A binder for this site on the divalent-cation tolerance protein CutA faces a mixed chemical problem. Acidic side chains, which are costly to strip of water, lie among hydrophobic ones, on a surface built from helices, strands and loops.

Target: MYQIVLCTCPSNEVANEIAEALVKQSIAACVNIISNVSSVYLWQGNIEKNVEVQLIIKSKAAIFKQLADTITQLHPYDVPEIIALDISKGNQDYLTWLDESIHTHD

Starting 88-residue minibinder: SPARRPKASLELPFTVNGKPARLAVVLKNKGTFFFILGLGEQSFVVPGKSLEEALENFERRLRRETPDAEEVMRVVEENMKRIEALKQ

Folding the sequences together gives this model.
């Protein structure tokens, strides 16, 4: 099962390190980095707004644990936002490339 | 959210040889320190189990990967009291 994994980073530096590590280790095929994301949430009764960076990670369900562990090692938050969504359909040639780009411990 | 937030952090913007730089030093609730540096187009994220280990790992990586390591480390040294205060 192919997956998109969403991870929110506090800065471009963290986003870049994570993205490069995942691709270099063949844990993700591709990572999109979207800067200047406004995150809004409630904290201690107050609305807080921060500027963050969004990662969109193309990977596989079979390697999710390693992917999440790698992100956690490089992420400065205790509980980093890591959410996986299954890819129900895609261009077949693209998905073949995605599969070939990821090494699941042969 | 608060579950996502580190225990403490410090941000230090500066310039190295005409390049913008930003150092963030972060302490997670489990005691892990992170040195996070943006230096022009380069990014460095260096964890350690203690401040001392993170600092050693950071300097080693900087000296291996950038000619600007000495200038960055001078900024770290000049701010060491603020960085150590994160342990509080």
């Amino acid at each position: 099962m192919y997956q998109i994994v969403l991870c929110t980073c506090p800065s471009n530096e963290v986003a870049n390190e994570i993205a490069e590590a995942l691709v270099k280790q063949s844990i993700a095929a591709c990572v999109n980095i979207i800067s200047n994301v406004s995150s809004v949430y409630l904290w201690q009764g107050n609305i807080e707004k921060n500027v963050e960076v969004q990662l969109i990670i193309k990977s596989k369900a079979a390697i999710f644990k390693q992917l999440a562990d790698t992100i956690t090692q490089l992420h400065p938050y205790d509980v980093p936002e890591i959410i996986a969504l299954d890819i129900s359909k895609g261009n077949q040639d693209y998905l073949t490339w995605l599969d070939e780009s990821i090494h699941t411990h042969d | 959210s608060p579950a996502r937030r580190p225990k403490a952090s410090l941000e230090l913007p500066f310039t190295v040889n005409g390049k913008p730089a930003r150092l963030a030093v972060v302490l997670k609730n489990k005691g892990t320190f992170f040195f996070i540096l943006g230096l022009g187009e380069q990014s460095f994220v260096v964890p350690g189990k203690s401040l001392e280990e993170a600092l050693e790992n950071f300097e080693r990586r900087l000296r291996r990967e950038t000619p600007d390591a000495e200038e960055v480390m001078r900024v770290v040294e000049e701010n060491m009291k603020r960085i150590e205060a994160l342990k509080q």

All structures and outcomes here are computed, with effects on binding inferred from modelled complexes rather than measured. Edits always name binder residues. Each variant is made from, and compared with, the reference, meaning the best design so far.

## Alanine and lysine in strand 3

What follows from Phe34→Ala + Ile36→Lys? The variant ranks far lower, and no reliable complex emerges. In the reference, Phe34 rests on the target's Leu74, His75 and Pro76, and Ile36 on its Glu13, Val14 and Pro76. Removing a ring while putting a charge against hydrophobic surface probably undoes this packing, though the edits cannot be judged separately.

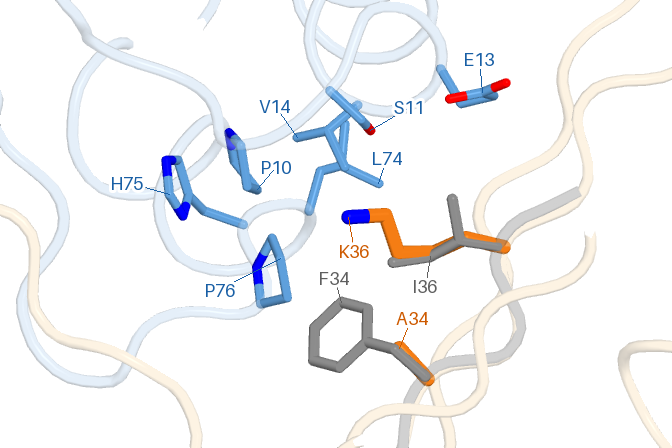
Phe34→Ala + Ile36→Lys, laid onto the earlier pose near target Val14, Leu74 and Pro76, with old side chains gray, new ones orange and target residues blue. The close-ups each come from a single predicted structure, whose polar contacts are dashed; the text follows the consensus of the predictions, so the two can differ.

## Positions 1 and 2

How does Ser1→Pro + Pro2→Ala fare? It is predicted to be harmless, but no improvement. Ser1 and Pro2 only graze the target's Tyr41 and Trp43, respectively. Afterwards Pro1 finds no steady partner and Ala2 brushes target Val79, so little is gained or lost.

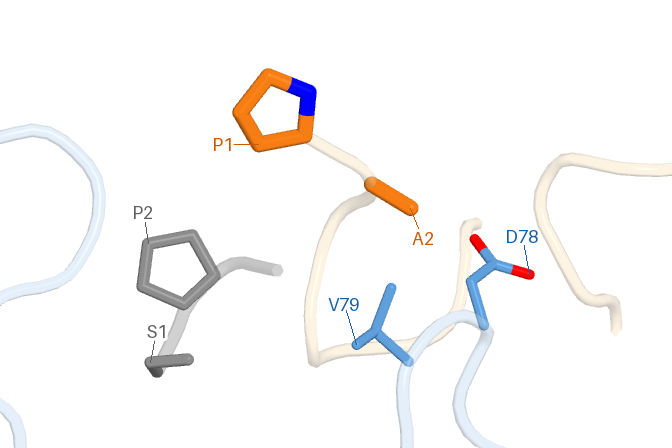
Ser1→Pro + Pro2→Ala near target Asp78 and Val79, with the old binder laid onto the new pose.

## Strands 2 and 4

What do Arg22→Glu + Val45→Pro do? They are predicted to be very harmful, leaving the binding pose uncertain. Arg22 formed a salt bridge with target Glu13, which glutamate would repel. Val45 lay against target Val14 and Glu17, and proline, lacking a backbone NH, may distort its strand. Either could suffice.

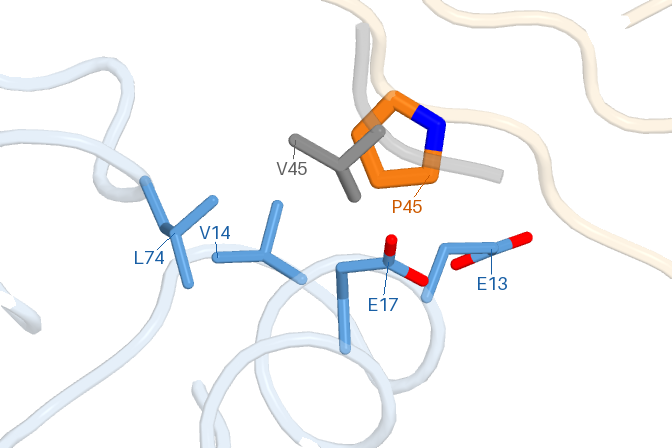
Val45→Pro beside target Val14, Glu17 and Leu74.

## Positions 28 and 43

How does Lys28→Asn + Ser43→Arg compare? It is inferior by the score. Lys28, in strand 2, hydrogen-bonds to the backbone of target His75 and Tyr77 and lies along Pro76 and Asp78, whereas the shorter asparagine hardly reaches this loop. In strand 4, Arg43 still touches target Glu13 but lacks serine's hydrogen bond to Asn16. New bonds from binder Ala3 and Lys30 to the target's Asp78 backbone apparently do not compensate.

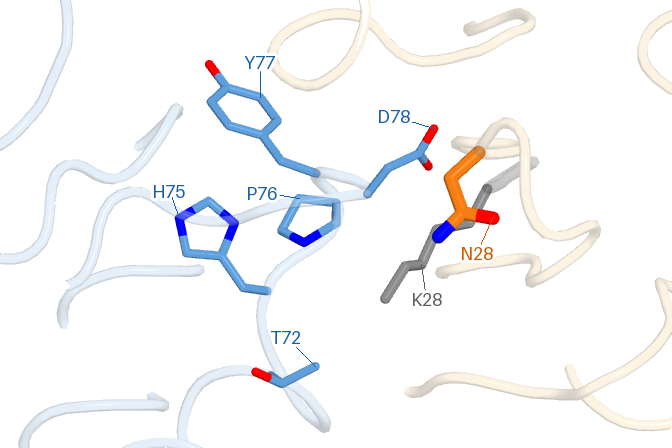
Lys28→Asn beside target His75, Pro76, Tyr77 and Asp78.

## Histidine in the N-terminal loop

What is the effect of Arg4→His? The rank is essentially unchanged. Arg4 forms salt bridges with target Glu52 and Glu81 and leans on Tyr77. His4 instead lies against target Asp78 and Val79, with a backbone-to-backbone hydrogen bond to Asp78. The exchange seems even, suggesting that those salt bridges are replaceable.

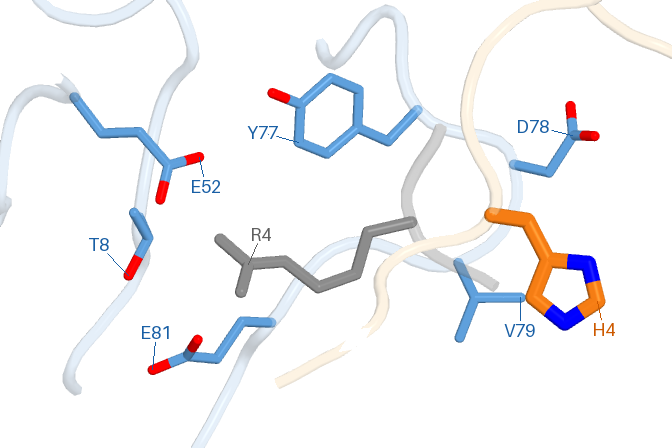
Arg4→His among target Glu52, Tyr77, Asp78, Val79 and Glu81.

## Glutamate at position 2

What does Pro2→Glu change? It is expected to leave affinity about level. Glu2 settles against target Trp43, which proline only skimmed, while binder Pro6 loses its contact with target Tyr77. One contact may simply offset the other.

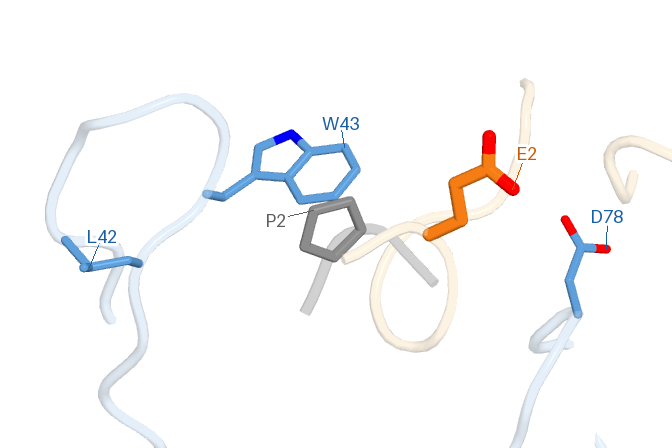
Pro2→Glu near target Leu42, Trp43 and Asp78.

## Positions 3 and 36

How do Ala3→Gln + Ile36→Met turn out? The variant is greatly inferior by the score, with no dependable pose. Ala3 bonded to target Val79 through its backbone, which glutamine could in principle also do. Methionine is hydrophobic but longer and more flexible than isoleucine, so shape may matter over target Val14 and Pro76. Neither edit is isolated, however.

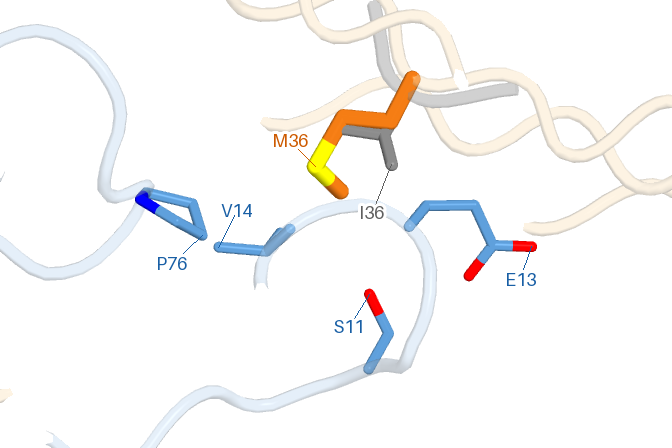
Ile36→Met beside target Glu13, Val14 and Pro76.

## Leucine in strand 3

What comes of Phe34→Leu? It is predicted to bind more tightly and becomes the reference. Leucine keeps the contact with target Pro76 but gives up those with Leu74 and His75. Binder Lys28 gains a hydrogen bond to the target's Thr72 backbone, and binder Val45 gains Leu74 packing and a backbone hydrogen bond to Glu17, although binder Pro6 leaves Tyr77. The smaller side chain plausibly lets its neighbours seat better.

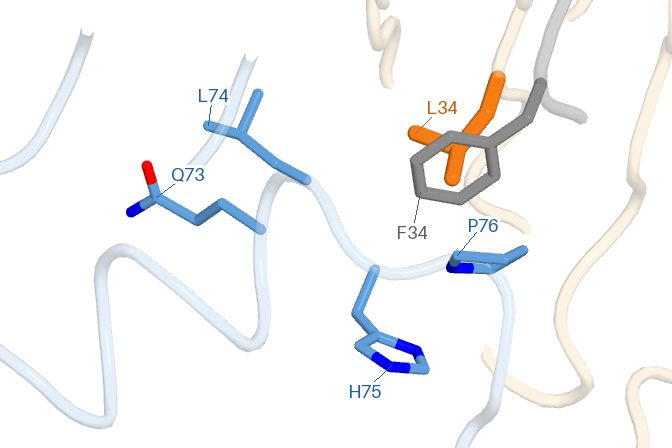
Phe34→Leu beside target Leu74, His75 and Pro76.

## Tyrosine and arginine in strand 2

Where does Arg22→Tyr + Lys28→Arg rank? It ranks lower. Tyr22 scarcely meets target Glu13, so the salt bridge is gone. Arg28 retains the hydrogen bonds to the target's Thr72 and His75 backbone and the Pro76 contact, but no longer lies against Asp78. Either loss could outweigh the contacts gained by binder Pro6 and Lys30.

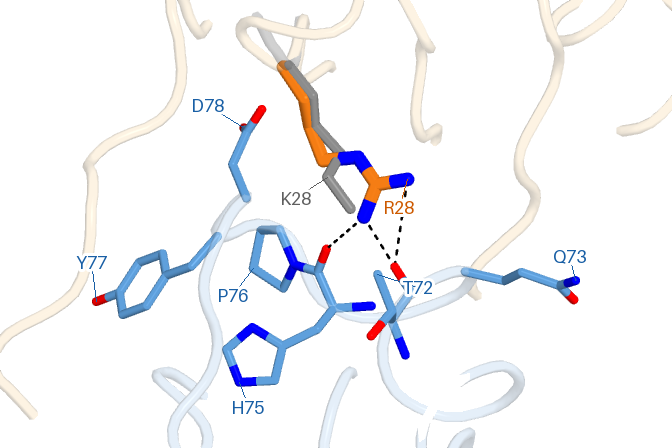
Lys28→Arg beside target Thr72, His75, Pro76 and Asp78.

## Positions 26 and 34

What results from Val26→Ile + Leu34→Val? The pair is expected to reduce affinity sharply. In strand 2, Ile26 covers target Pro76 as valine did. Val34, however, loses Pro76 and only brushes target Leu74. Insufficient reach at position 34 is a likely cause, though crowding by Ile26 is not excluded.

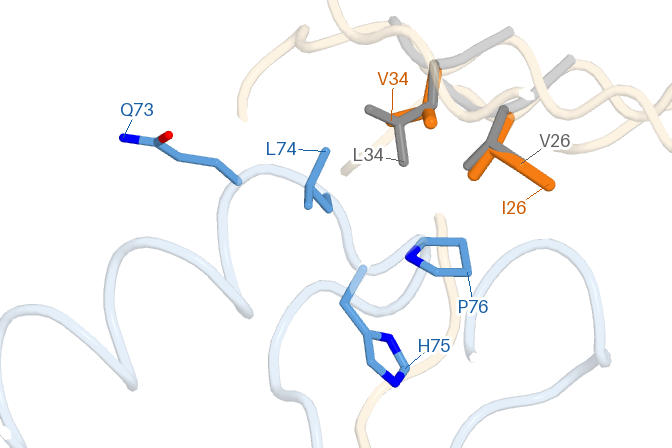
Val26→Ile + Leu34→Val near target Leu74, His75 and Pro76.

## Methionine and glutamine

How does Pro2→Met + Leu34→Gln perform? It is predicted to bind more weakly. Position 2 trades a faint contact with target Trp43 for one with Val79. Gln34 hydrogen-bonds to the backbone of target Gln73 and Leu74 but abandons Pro76. Such bonds largely replace bonds to water, and may be poor payment for hydrophobic packing.

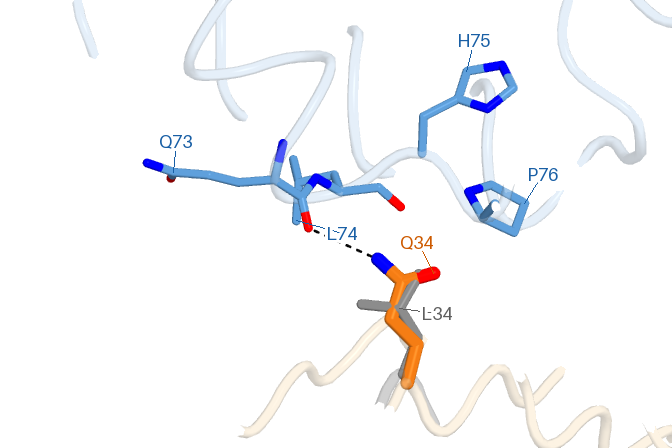
Leu34→Gln beside target Gln73, Leu74 and Pro76.

## Loop positions 2 and 29

What about Pro2→Ala + Asn29→Ser? This variant is superior by the score, and both edits are carried forward. Ala2 now rests on target Trp43. Ser29 preserves asparagine's backbone and side-chain hydrogen bonds to target Asp78, although neither it nor binder Lys28 now packs against that residue. A compact donor may suit the carboxylate, but the contacts do not clearly explain the gain or assign it to either edit.

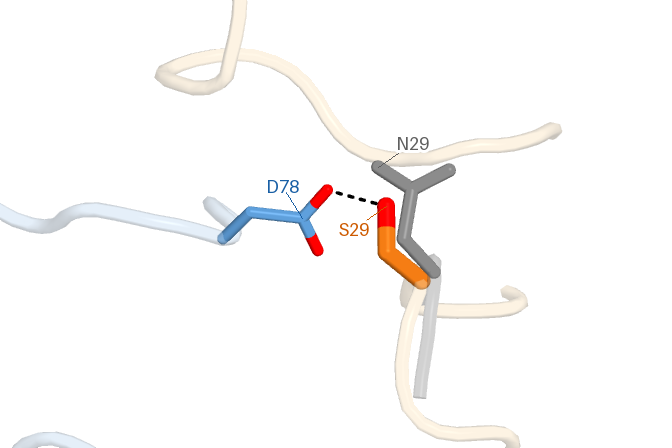
Asn29→Ser beside target Asp78.

## Positions 1 and 4

What do Ser1→Pro + Arg4→Lys bring? They are predicted to be helpful, and the variant becomes the reference. Pro1 lies against target Tyr41, where serine only grazed Trp43. Lys4 gives up arginine's salt bridge to target Glu52 and its Tyr77 contact, but keeps the backbone bond to Asp78, adds one to Val79 and packs against both. Binder Ala2 and Ala3 gain contacts with target Tyr77 and Val79, respectively. The whole segment seems to fit more closely, so the credit belongs to the pair.

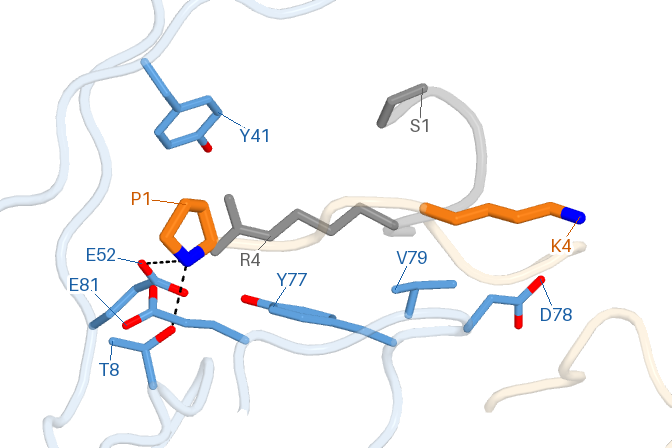
Ser1→Pro + Arg4→Lys near target Tyr41, Glu52, Asp78 and Val79.

## Leucine and threonine

How is affinity expected to respond to Pro1→Leu + Ile36→Thr? A large reduction is predicted. Leu1 leaves target Tyr41 and hardly touches Trp43, while binder Ala2 and Lys4 lose packing too. The smaller, polar Thr36 loses target Pro76 and merely skims Glu13 and Val14. Both regions appear to loosen, despite new contacts from binder Pro6 and Leu34.

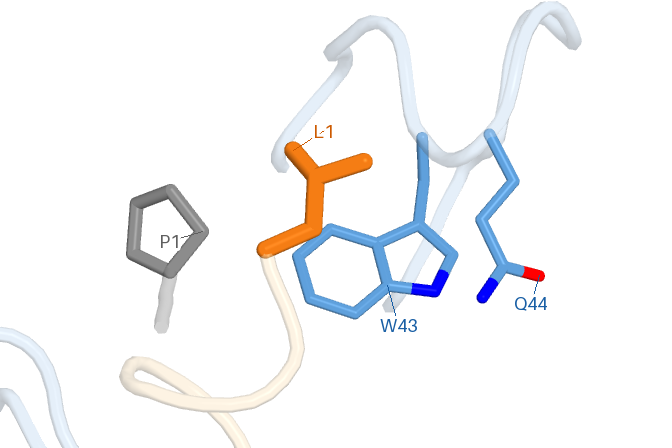
Pro1→Leu near target Trp43 and Gln44, with the old binder laid onto the new pose.

## Phenylalanine in strand 3

What does Leu34→Phe do in this background? It ranks far lower. The ring contacts target Gln73, Leu74 and His75 instead of Pro76, and binder Val45 loses its Leu74 packing and its backbone bond to Glu17. This mirrors the earlier single edit, supporting the inference that the ring's bulk displaces useful contacts nearby.

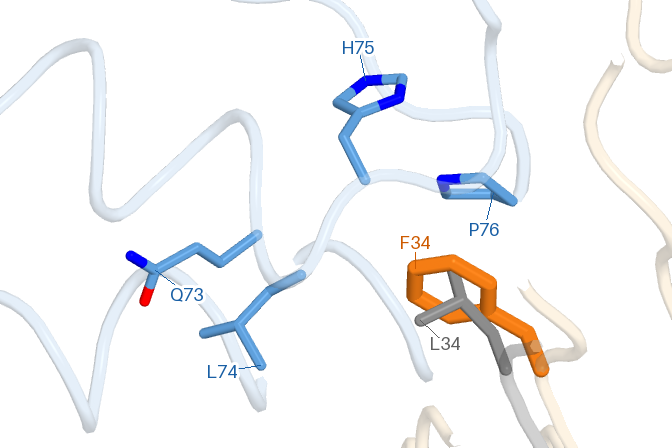
Leu34→Phe beside target Gln73, Leu74, His75 and Pro76.

## Positions 38 and 45

What is predicted for Gly38→Ala + Val45→Thr? The variant should bind much more weakly, according to the model. In strand 3, Ala38 presses on target Glu13, which glycine scarcely touched. Thr45 keeps its contacts with target Glu17 and Leu74 but loses Val14, and binder Ser43 loses its hydrogen bond to Asn16. The added methyl may crowd the target helix, or threonine's hydroxyl may sit poorly on hydrophobic surface.

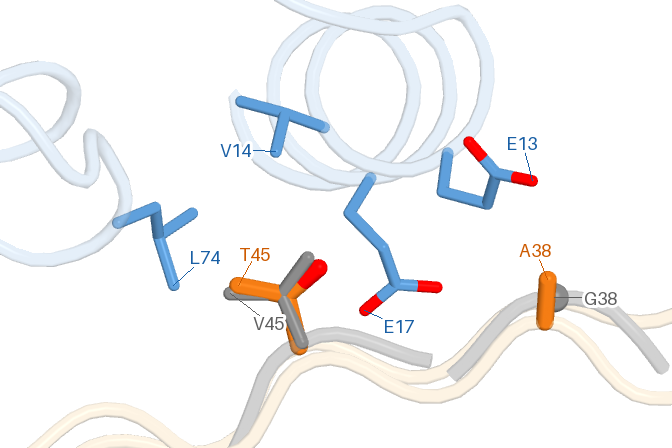
Gly38→Ala + Val45→Thr near target Glu13, Val14, Glu17 and Leu74.

## Glutamates in strands 1 and 2

How do Lys7→Glu + Lys28→Glu compare? They are predicted to be severely harmful, and no trustworthy pose remains. Lys7 was only in glancing contact with target Asp78, but Lys28 bonded to the backbone of target Thr72, His75 and Tyr77. Glutamate cannot donate those hydrogen bonds, and both new charges probably repel Asp78.

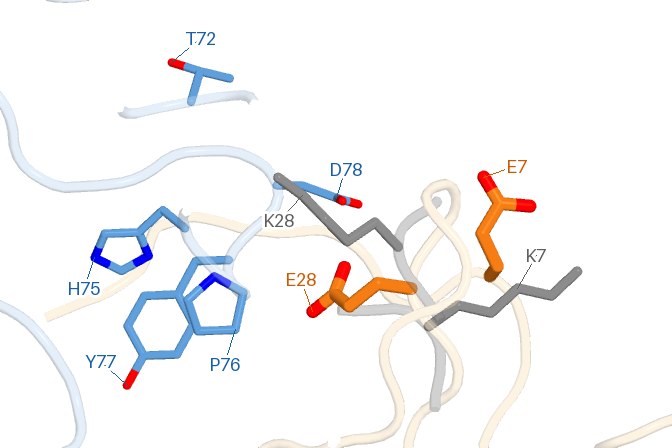
Lys7→Glu + Lys28→Glu near target Thr72, His75, Tyr77 and Asp78.

## The design and its target

The best design carries Ser1→Pro + Pro2→Ala + Arg4→Lys + Asn29→Ser + Phe34→Leu. It ranks far higher than the start, and its interface is predicted with confidence.

Final sequence: PAAKRPKASLELPFTVNGKPARLAVVLKSKGTFLFILGLGEQSFVVPGKSLEEALENFERRLRRETPDAEEVMRVVEENMKRIEALKQ

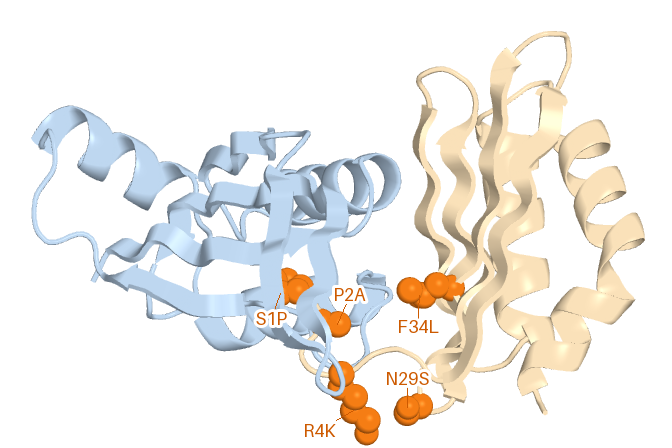
The whole final complex, with the target pale blue, the binder pale orange and side chains that differ from the start as orange spheres.

The predictions favor closely fitted aliphatic side chains over the target's Val14, Leu74 and Pro76, supplied by binder Val26, Leu34, Ile36 and Val45. The clearest case is leucine over phenylalanine at position 34; the other preferences rest on paired edits or modelled contacts.

Around this patch, they favor a long, positive donor, binder Lys28, for the target backbone at Thr72, His75 and Tyr77, and a small polar residue, Ser29, for target Asp78. Binder Ser43 bonds to target Asn16, and Arg61 pairs with Glu17. The binder's N-terminal loop does best with Pro1 against target Tyr41 and backbone bonds to Asp78 and Val79, while its Arg5 meets Trp43 and Glu48.

The predictions argue against shrinking or adding polarity to the hydrophobic contact residues, extra bulk at binder positions 34 and 38, proline at 45, and acidic side chains facing target Glu13 or Asp78.